Reading an antibody interface on a carrier domain

The antibody Fv studied here covers a patch of helices and loops, with both nonpolar and acidic side chains, on a carrier domain-containing protein from Intrasporangiaceae. Every structure and outcome is a computed prediction, with no binding measurement behind it.

Target: MTPDKARTIYLKAVRKVAPDADLEAVRAGADVRYVCHLDPPRFCSFVGRLSELAGFEVHLDDADADSLRTIDDAVRFLVNESSRLTLLGLHTAG

Starting design: VH: EVQLVESGGGLVQPGGSLRLSCAASGFTISDYSMHWVRQAPGKGLEWVASINAGKGTTSYADSVKGRFTISADTSKNTAYLQMNSLRAEDTAVYYCARQEYIRIYGVIFPSRLAYWGQGTLVTVSS VL: DIQMTQSPSSLSASVGDRVTITCRASQSISDFLAWYQQKPGKAPKLLIYSADKLQSGVPSRFSGSRSGTDFTLTISSLQPEDFATYYCQQTFLYGSLRTFGQGTKVEIK

The predicted pose of the binder on its target:
Amino acid sequence: MTPDKARTIYLKAVRKVAPDADLEAVRAGADVRYVCHLDPPRFCSFVGRLSELAGFEVHLDDADADSLRTIDDAVRFLVNESSRLTLLGLHTAG
Amino acid sequence: EVQLVESGGGLVQPGGSLRLSCAASGFTISDYSMHWVRQAPGKGLEWVASINAGKGTTSYADSVKGRFTISADTSKNTAYLQMNSLRAEDTAVYYCARQEYIRIYGVIFPSRLAYWGQGTLVTVSS
Amino acid sequence: DIQMTQSPSSLSASVGDRVTITCRASQSISDFLAWYQQKPGKAPKLLIYSADKLQSGVPSRFSGSRSGTDFTLTISSLQPEDFATYYCQQTFLYGSLRTFGQGTKVEIK
Repeated sequence: MTPDKARTIYLKAVRKVAPDADLEAVRAGADVRYVCHLDPPRFCSFVGRLSELAGFEVHLDDADADSLRTIDDAVRFLVNESSRLTLLGLHTAG
Repeated sequence: EVQLVESGGGLVQPGGSLRLSCAASGFTISDYSMHWVRQAPGKGLEWVASINAGKGTTSYADSVKGRFTISADTSKNTAYLQMNSLRAEDTAVYYCARQEYIRIYGVIFPSRLAYWGQGTLVTVSS
Repeated sequence: DIQMTQSPSSLSASVGDRVTITCRASQSISDFLAWYQQKPGKAPKLLIYSADKLQSGVPSRFSGSRSGTDFTLTISSLQPEDFATYYCQQTFLYGSLRTFGQGTKVEIK
């Protein structure tokens, strides 16, 4: 997965869970917790949308939750997870 | 069988240092996040720190940030807690625990601490 | 950020009683809550995770439920081995600390 694809996926997920969100603020690195008013249920829905659009299962630990708050951190997370799963043979051709 | 064994506790003076070890067996530590949870005498449980042993990413309670460092050595299947600048309020039994997960649709979330060691006592006293 | 307020702090009960322990989160945590039992000198033991899921090997007299930000652990018929301290724990949130409630001690009446 390229960083540009990961960025597109992130912004699509934001639009799906928070259609009225300030996407310009999100592109500029604003924290989606505040911009999109993501309480824990909505955060779970947001990550589910990321997984769907990315085409692989997202595995979260404590540090990963913080990585999904801003677009640049989330892009790094998605690119790294895609690469890790490809090396393990769990995310091929997709 | 999954086992966690803590060691390295003892008596130390304020301002001193200790390193705790959590030796894991029955699983590969790099597949899990590991936690330290402490309990002061007669008090409740307090989460201290966690590490994703495979990635090396860490999280800390505010009460220990800058003083404690969690780490893992995957070749020894062991997690560590380096405790510096110890204070009397750090006196506690320190447990290590393994993170368990739940799958909800396409996402795997942290859900519980199902496996615990028996703890190691740290006493910080003049 | 998240405060877990547990009540009561202690209670006395007899074998066979129905016991209810409550944990309230200061804001929504969805179902990200676990319950633990701890006996003196022992490590905590997991009972319930994801608010209402019973851990393998835990007796069915233990159950959990959620209503909004209020979480309940119920012991339907208290047994002698159930006299212990019980803790709730918030298990996941936006980069927040994993917060335990202060505990509830269940004692013999």

Numbering is sequential along each chain, not by an antibody scheme. Binder residues are marked heavy-chain or light-chain, and unmarked residues are the target's. Each trial modifies the reference, the best design so far, and is compared with it.

1. If a variant with heavy-chain S to M at position 59 and light-chain S to A at position 28 were built, would it beat the reference? Probably not; they are predicted to be even. The longer methionine in CDR-H2 rests against target D62 and A63, which serine only grazes, but heavy-chain N52 loses its packing on D61. In CDR-L1, alanine meets P40 just as serine does. Neither substitution is kept.

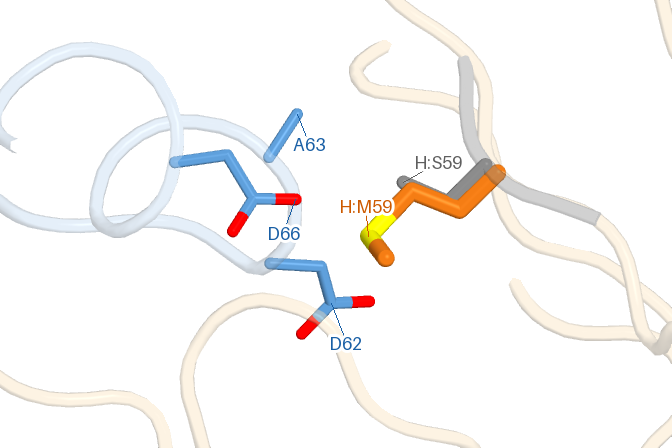
Heavy-chain S to M at position 59 beside target D62, A63 and D66, with the old side chain gray, the new one orange and target residues blue. Throughout, dashed lines are the polar contacts of just the one model drawn; the text follows the consensus of the predictions, so the two can differ.

2. Does heavy-chain T to N at position 58 give tighter binding than the reference? Yes, tighter in the model, and this variant becomes the reference. Either CDR-H2 side chain only brushes target A63. Nearby, heavy-chain K55 gains a hydrogen bond to the H59 backbone, so the benefit may be indirect.

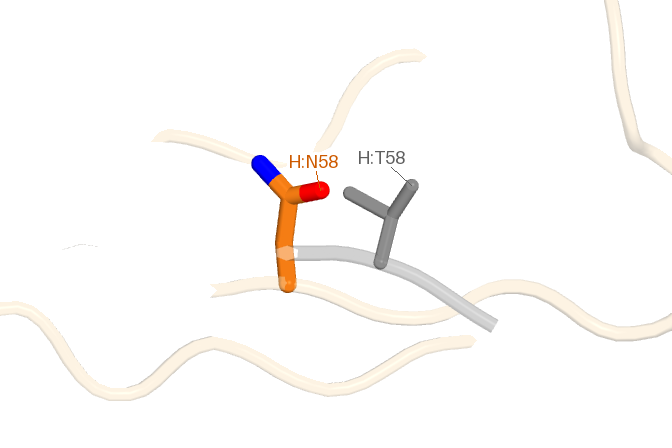
Heavy-chain T to N at position 58, with no target residue near enough to draw.

3. What do heavy-chain G to V at position 54 and light-chain I to L at position 29 do to the interaction? Nothing notable is predicted, and the reference stays. The CDR-H2 position skims target R84 and the CDR-L1 position skims P40, before and after. Such peripheral sites seem to offer a nonpolar side chain little to grip.

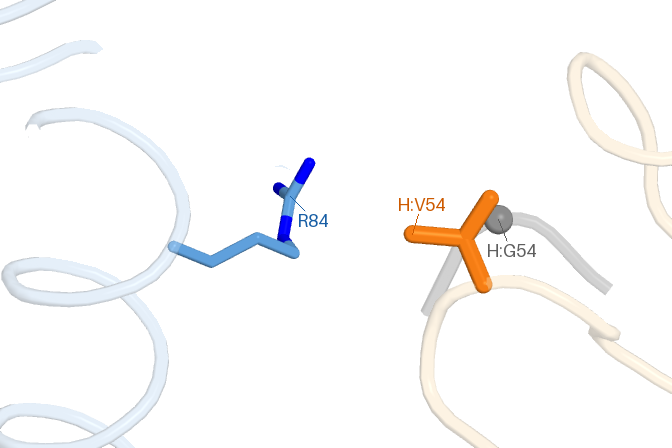
Heavy-chain G to V at position 54, near target R84.

4. What would you expect from heavy-chain V to I at position 107? Expect weaker binding, so valine stays. This CDR-H3 residue lies against target V47 and L60, and isoleucine reaches G48 as well. The extra methyl group probably crowds the loop against the helix: more contact need not mean a better fit.

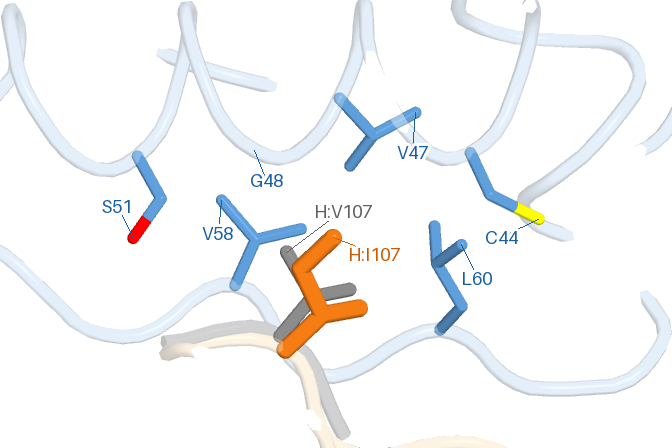
Heavy-chain V to I at position 107, among target V47, G48, S51, V58 and L60.

5. Does light-chain R to Y at position 98 damage binding? It does, by prediction, and the substitution is dropped. The CDR-L3 arginine forms a salt bridge with target D62, whereas tyrosine merely leans on it. Leaving that carboxylate without its positive partner is the likely cost. Light-chain S30 also loses contact with P41.

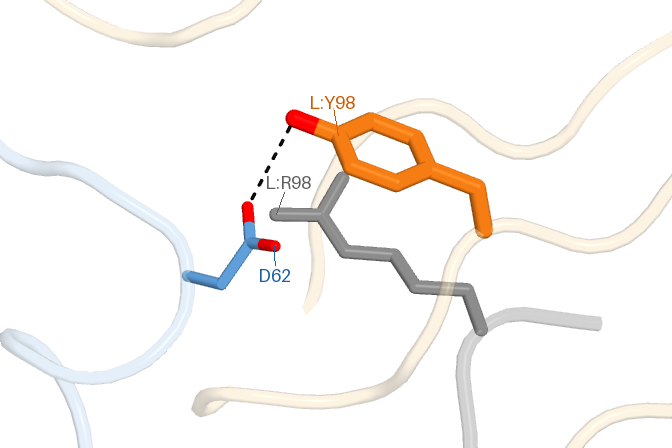
Light-chain R to Y at position 98, facing target D62.

6. Does light-chain L to I at position 93 tend to improve or spoil binding? It seems to do neither in the model, so leucine remains. In this reference the CDR-L3 leucine has no consistent target contact, and isoleucine only grazes P40 and A65, apparently too lightly to matter.

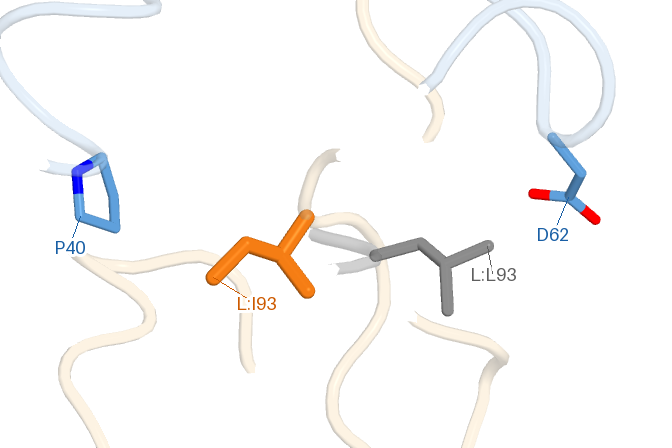
Light-chain L to I at position 93, with target P40 and D62.

7. Would a variant with heavy-chain Y to S at position 101 outdo the reference? Probably not; the two are computed to be level, and tyrosine stays. The CDR-H3 tyrosine packs against target H59 and hydrogen-bonds to D61, while serine holds neither. Heavy-chain S33 also lets go of D61, but heavy-chain K55 gains a salt bridge and heavy-chain T57 a hydrogen bond to it, which may compensate.

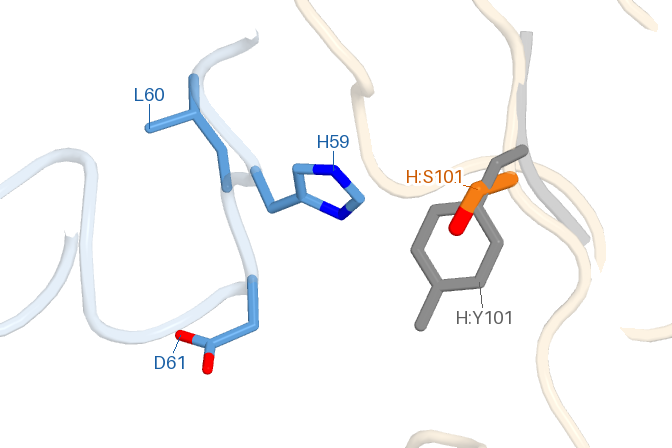
Heavy-chain Y to S at position 101, beside target H59, L60 and D61.

8. With light-chain I to V at position 29, does the Fv bind more tightly? No, it is predicted to bind just as tightly, and the reference stands. Both side chains make only glancing contact with target P40, consistent with this CDR-L1 site tolerating leucine in trial 3.

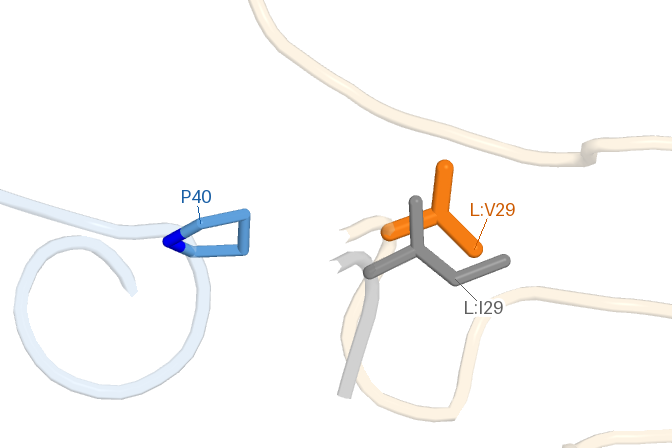
Light-chain I to V at position 29, near target P40.

9. What do heavy-chain N to T at position 58 and light-chain Y to W at position 94 do to the interaction? They tighten it in the model, and both enter the reference. In CDR-L3, tyrosine lies against target R33 and P40 and hydrogen-bonds to the L38 backbone; tryptophan gives up that bond and spreads over R33, F43 and A65. The restored threonine has no lasting contact, and heavy-chain K55 loses its bond to H59. Only the tryptophan now differs from the starting design, which this variant also surpasses, so its broader ring is the likely source of the gain.

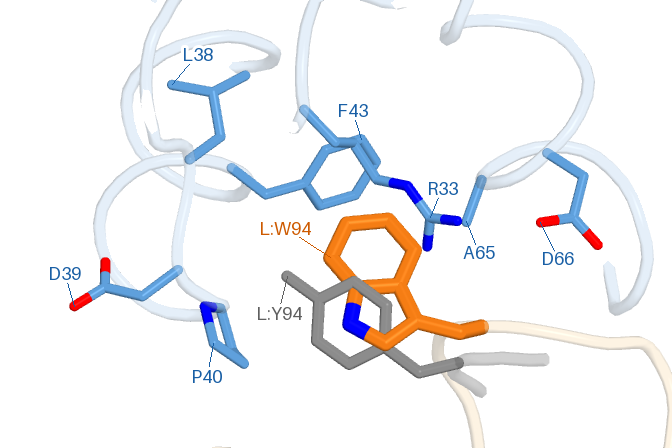
Light-chain Y to W at position 94, among target R33, L38, P40, F43 and A65.

10. What would you expect from heavy-chain N to S at position 52 together with heavy-chain G to E at position 106? Weaker binding is the prediction, and neither is kept. Serine preserves the CDR-H2 hydrogen bond to target D61 and adds packing there. Glutamate preserves the CDR-H3 backbone bonds to S51 and V58. These contacts do not explain the loss. Repulsion from nearby E57 is possible, but neither substitution is tried alone.

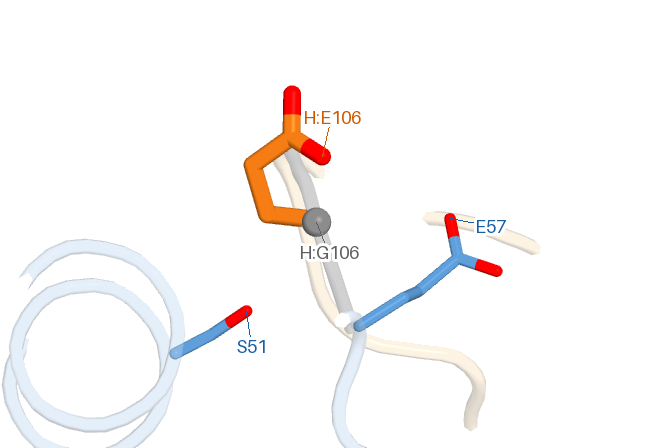
Heavy-chain G to E at position 106, near target S51 and E57.

11. Does heavy-chain V to A at position 107 damage binding? It doesn't; predicted binding improves, and alanine joins the reference. It keeps target V47 but releases L60, while heavy-chain Y105 gains packing on C44 and S45, and heavy-chain F109 on V47. This comes despite losses elsewhere, including the backbone bond from heavy-chain G106 to V58. Taken with trial 4, it suggests that a small side chain lets CDR-H3 settle against the helix.

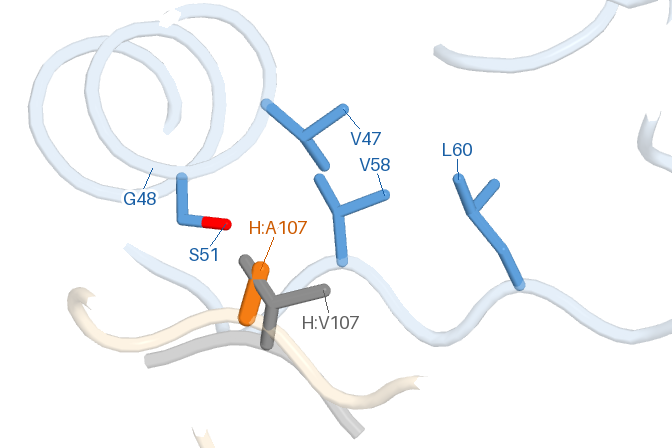
Heavy-chain V to A at position 107, among target V47, G48, S51, V58 and L60.

12. Is light-chain F to V at position 92 likely to improve or spoil binding? It is predicted to spoil it, so phenylalanine stays. The CDR-L3 ring spans target P40 and F43, whereas valine reaches only P40. Heavy-chain Y105 loses S45 and heavy-chain A107 loses V47, and new light-chain contacts with P41 and D62 apparently cannot make up the difference. The ring may help seat both chains.

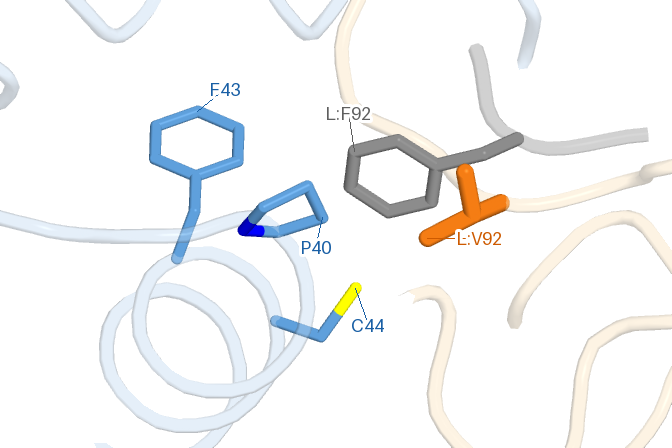
Light-chain F to V at position 92, beside target P40, F43 and C44.

13. If heavy-chain H to K at position 35 were built, would it beat the reference? Probably not; the model has them even, and histidine remains. In CDR-H1, lysine turns a faint contact with target D62 into a salt bridge. Heavy-chain K55 meanwhile loses its bridge to E81 and gains a bond to the H59 backbone, and heavy-chain T57 meets A63. These shifts may cancel, and D62 already has a positive partner.

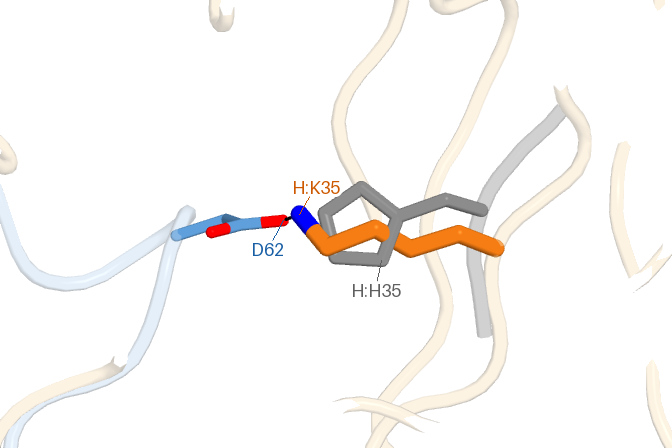
Heavy-chain H to K at position 35, facing target D62.

14. Does heavy-chain F to Y at position 109 give tighter binding? No, predicted binding is about as tight, and the reference is unchanged. Both CDR-H3 rings cover target C44, V47 and L60. Tyrosine adds a hydrogen bond to the C44 backbone, which may only repay the cost of taking its hydroxyl out of water.

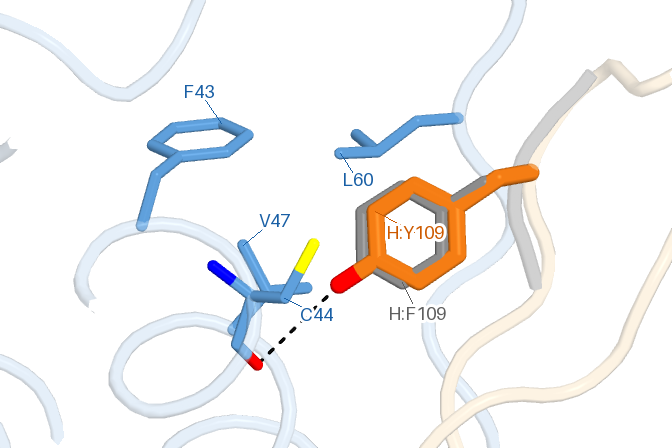
Heavy-chain F to Y at position 109, among target F43, C44, V47 and L60.

15. What do heavy-chain S to T at position 33 and heavy-chain R to L at position 103 do to the interaction? They loosen it in the model, and both are discarded. Threonine keeps the CDR-H1 hydrogen bond to target D61. In CDR-H3, leucine still touches E57 but cannot form arginine's salt bridge. Heavy-chain Y105 also loses S45, and heavy-chain F109 loses L60. The missing charge is a plausible cause, though the pairing prevents firm attribution.

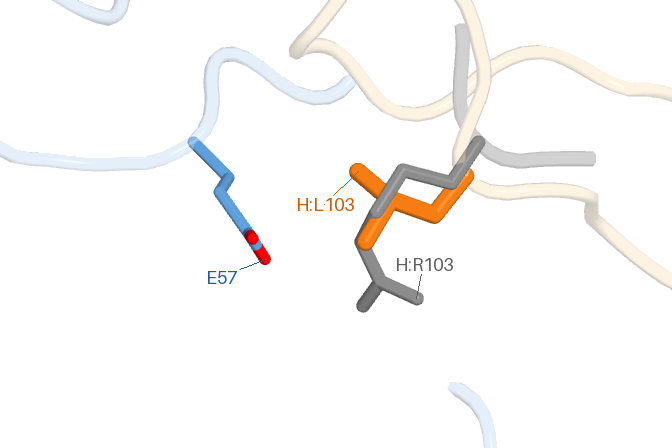
Heavy-chain R to L at position 103, beside target E57.

16. What would you expect from heavy-chain F to L at position 109? Expect weaker binding, so phenylalanine is retained. Leucine keeps target C44 and L60 but no longer reaches V47. Since tyrosine is tolerated, this site seems to need the breadth of an aromatic ring.

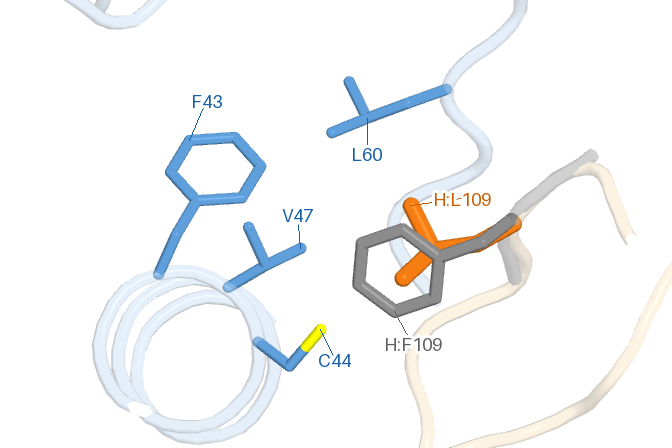
Heavy-chain F to L at position 109, among target F43, C44, V47 and L60.

The best design comes from trial 11, with a confidently modelled interface and predicted binding far better than at the start. It carries light-chain Y to W at position 94 and heavy-chain V to A at position 107.

Final design: VH: EVQLVESGGGLVQPGGSLRLSCAASGFTISDYSMHWVRQAPGKGLEWVASINAGKGTTSYADSVKGRFTISADTSKNTAYLQMNSLRAEDTAVYYCARQEYIRIYGAIFPSRLAYWGQGTLVTVSS VL: DIQMTQSPSSLSASVGDRVTITCRASQSISDFLAWYQQKPGKAPKLLIYSADKLQSGVPSRFSGSRSGTDFTLTISSLQPEDFATYYCQQTFLWGSLRTFGQGTKVEIK

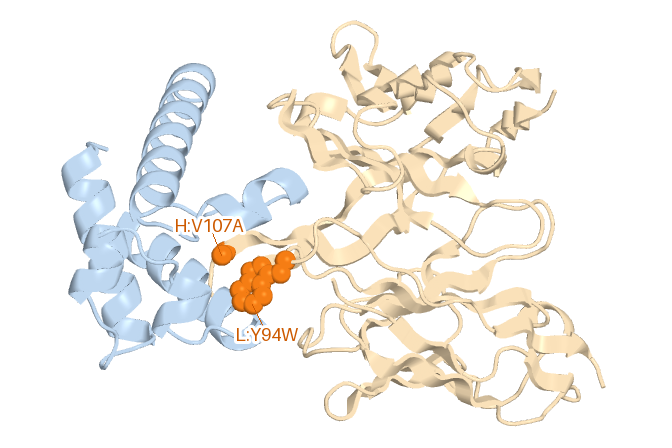
The whole final complex, with the target pale blue, the binder pale orange and side chains that differ from the start as orange spheres.

On the target's nonpolar surface, the predictions favor aromatic rings: light-chain W94 across R33, P40 and F43, light-chain F92 on P40 and F43, and F or Y at heavy-chain position 109 over C44, V47 and L60. Heavy-chain position 107, facing V47, does best with a small side chain. Beside it, heavy-chain I108 pairs its backbone with V58 and L60, though it is never varied.

Along the acidic stretch, they favor keeping light-chain R98 opposite D62 and, less certainly, heavy-chain R103 opposite E57, with hydrogen-bonding partners around D61. They argue against bulk at heavy-chain position 107, aliphatic replacements for the rings at light-chain position 92 and heavy-chain position 109, and, tentatively, an acid at heavy-chain position 106. A second positive charge at D62 and modest nonpolar changes at the rim bring no predicted gain.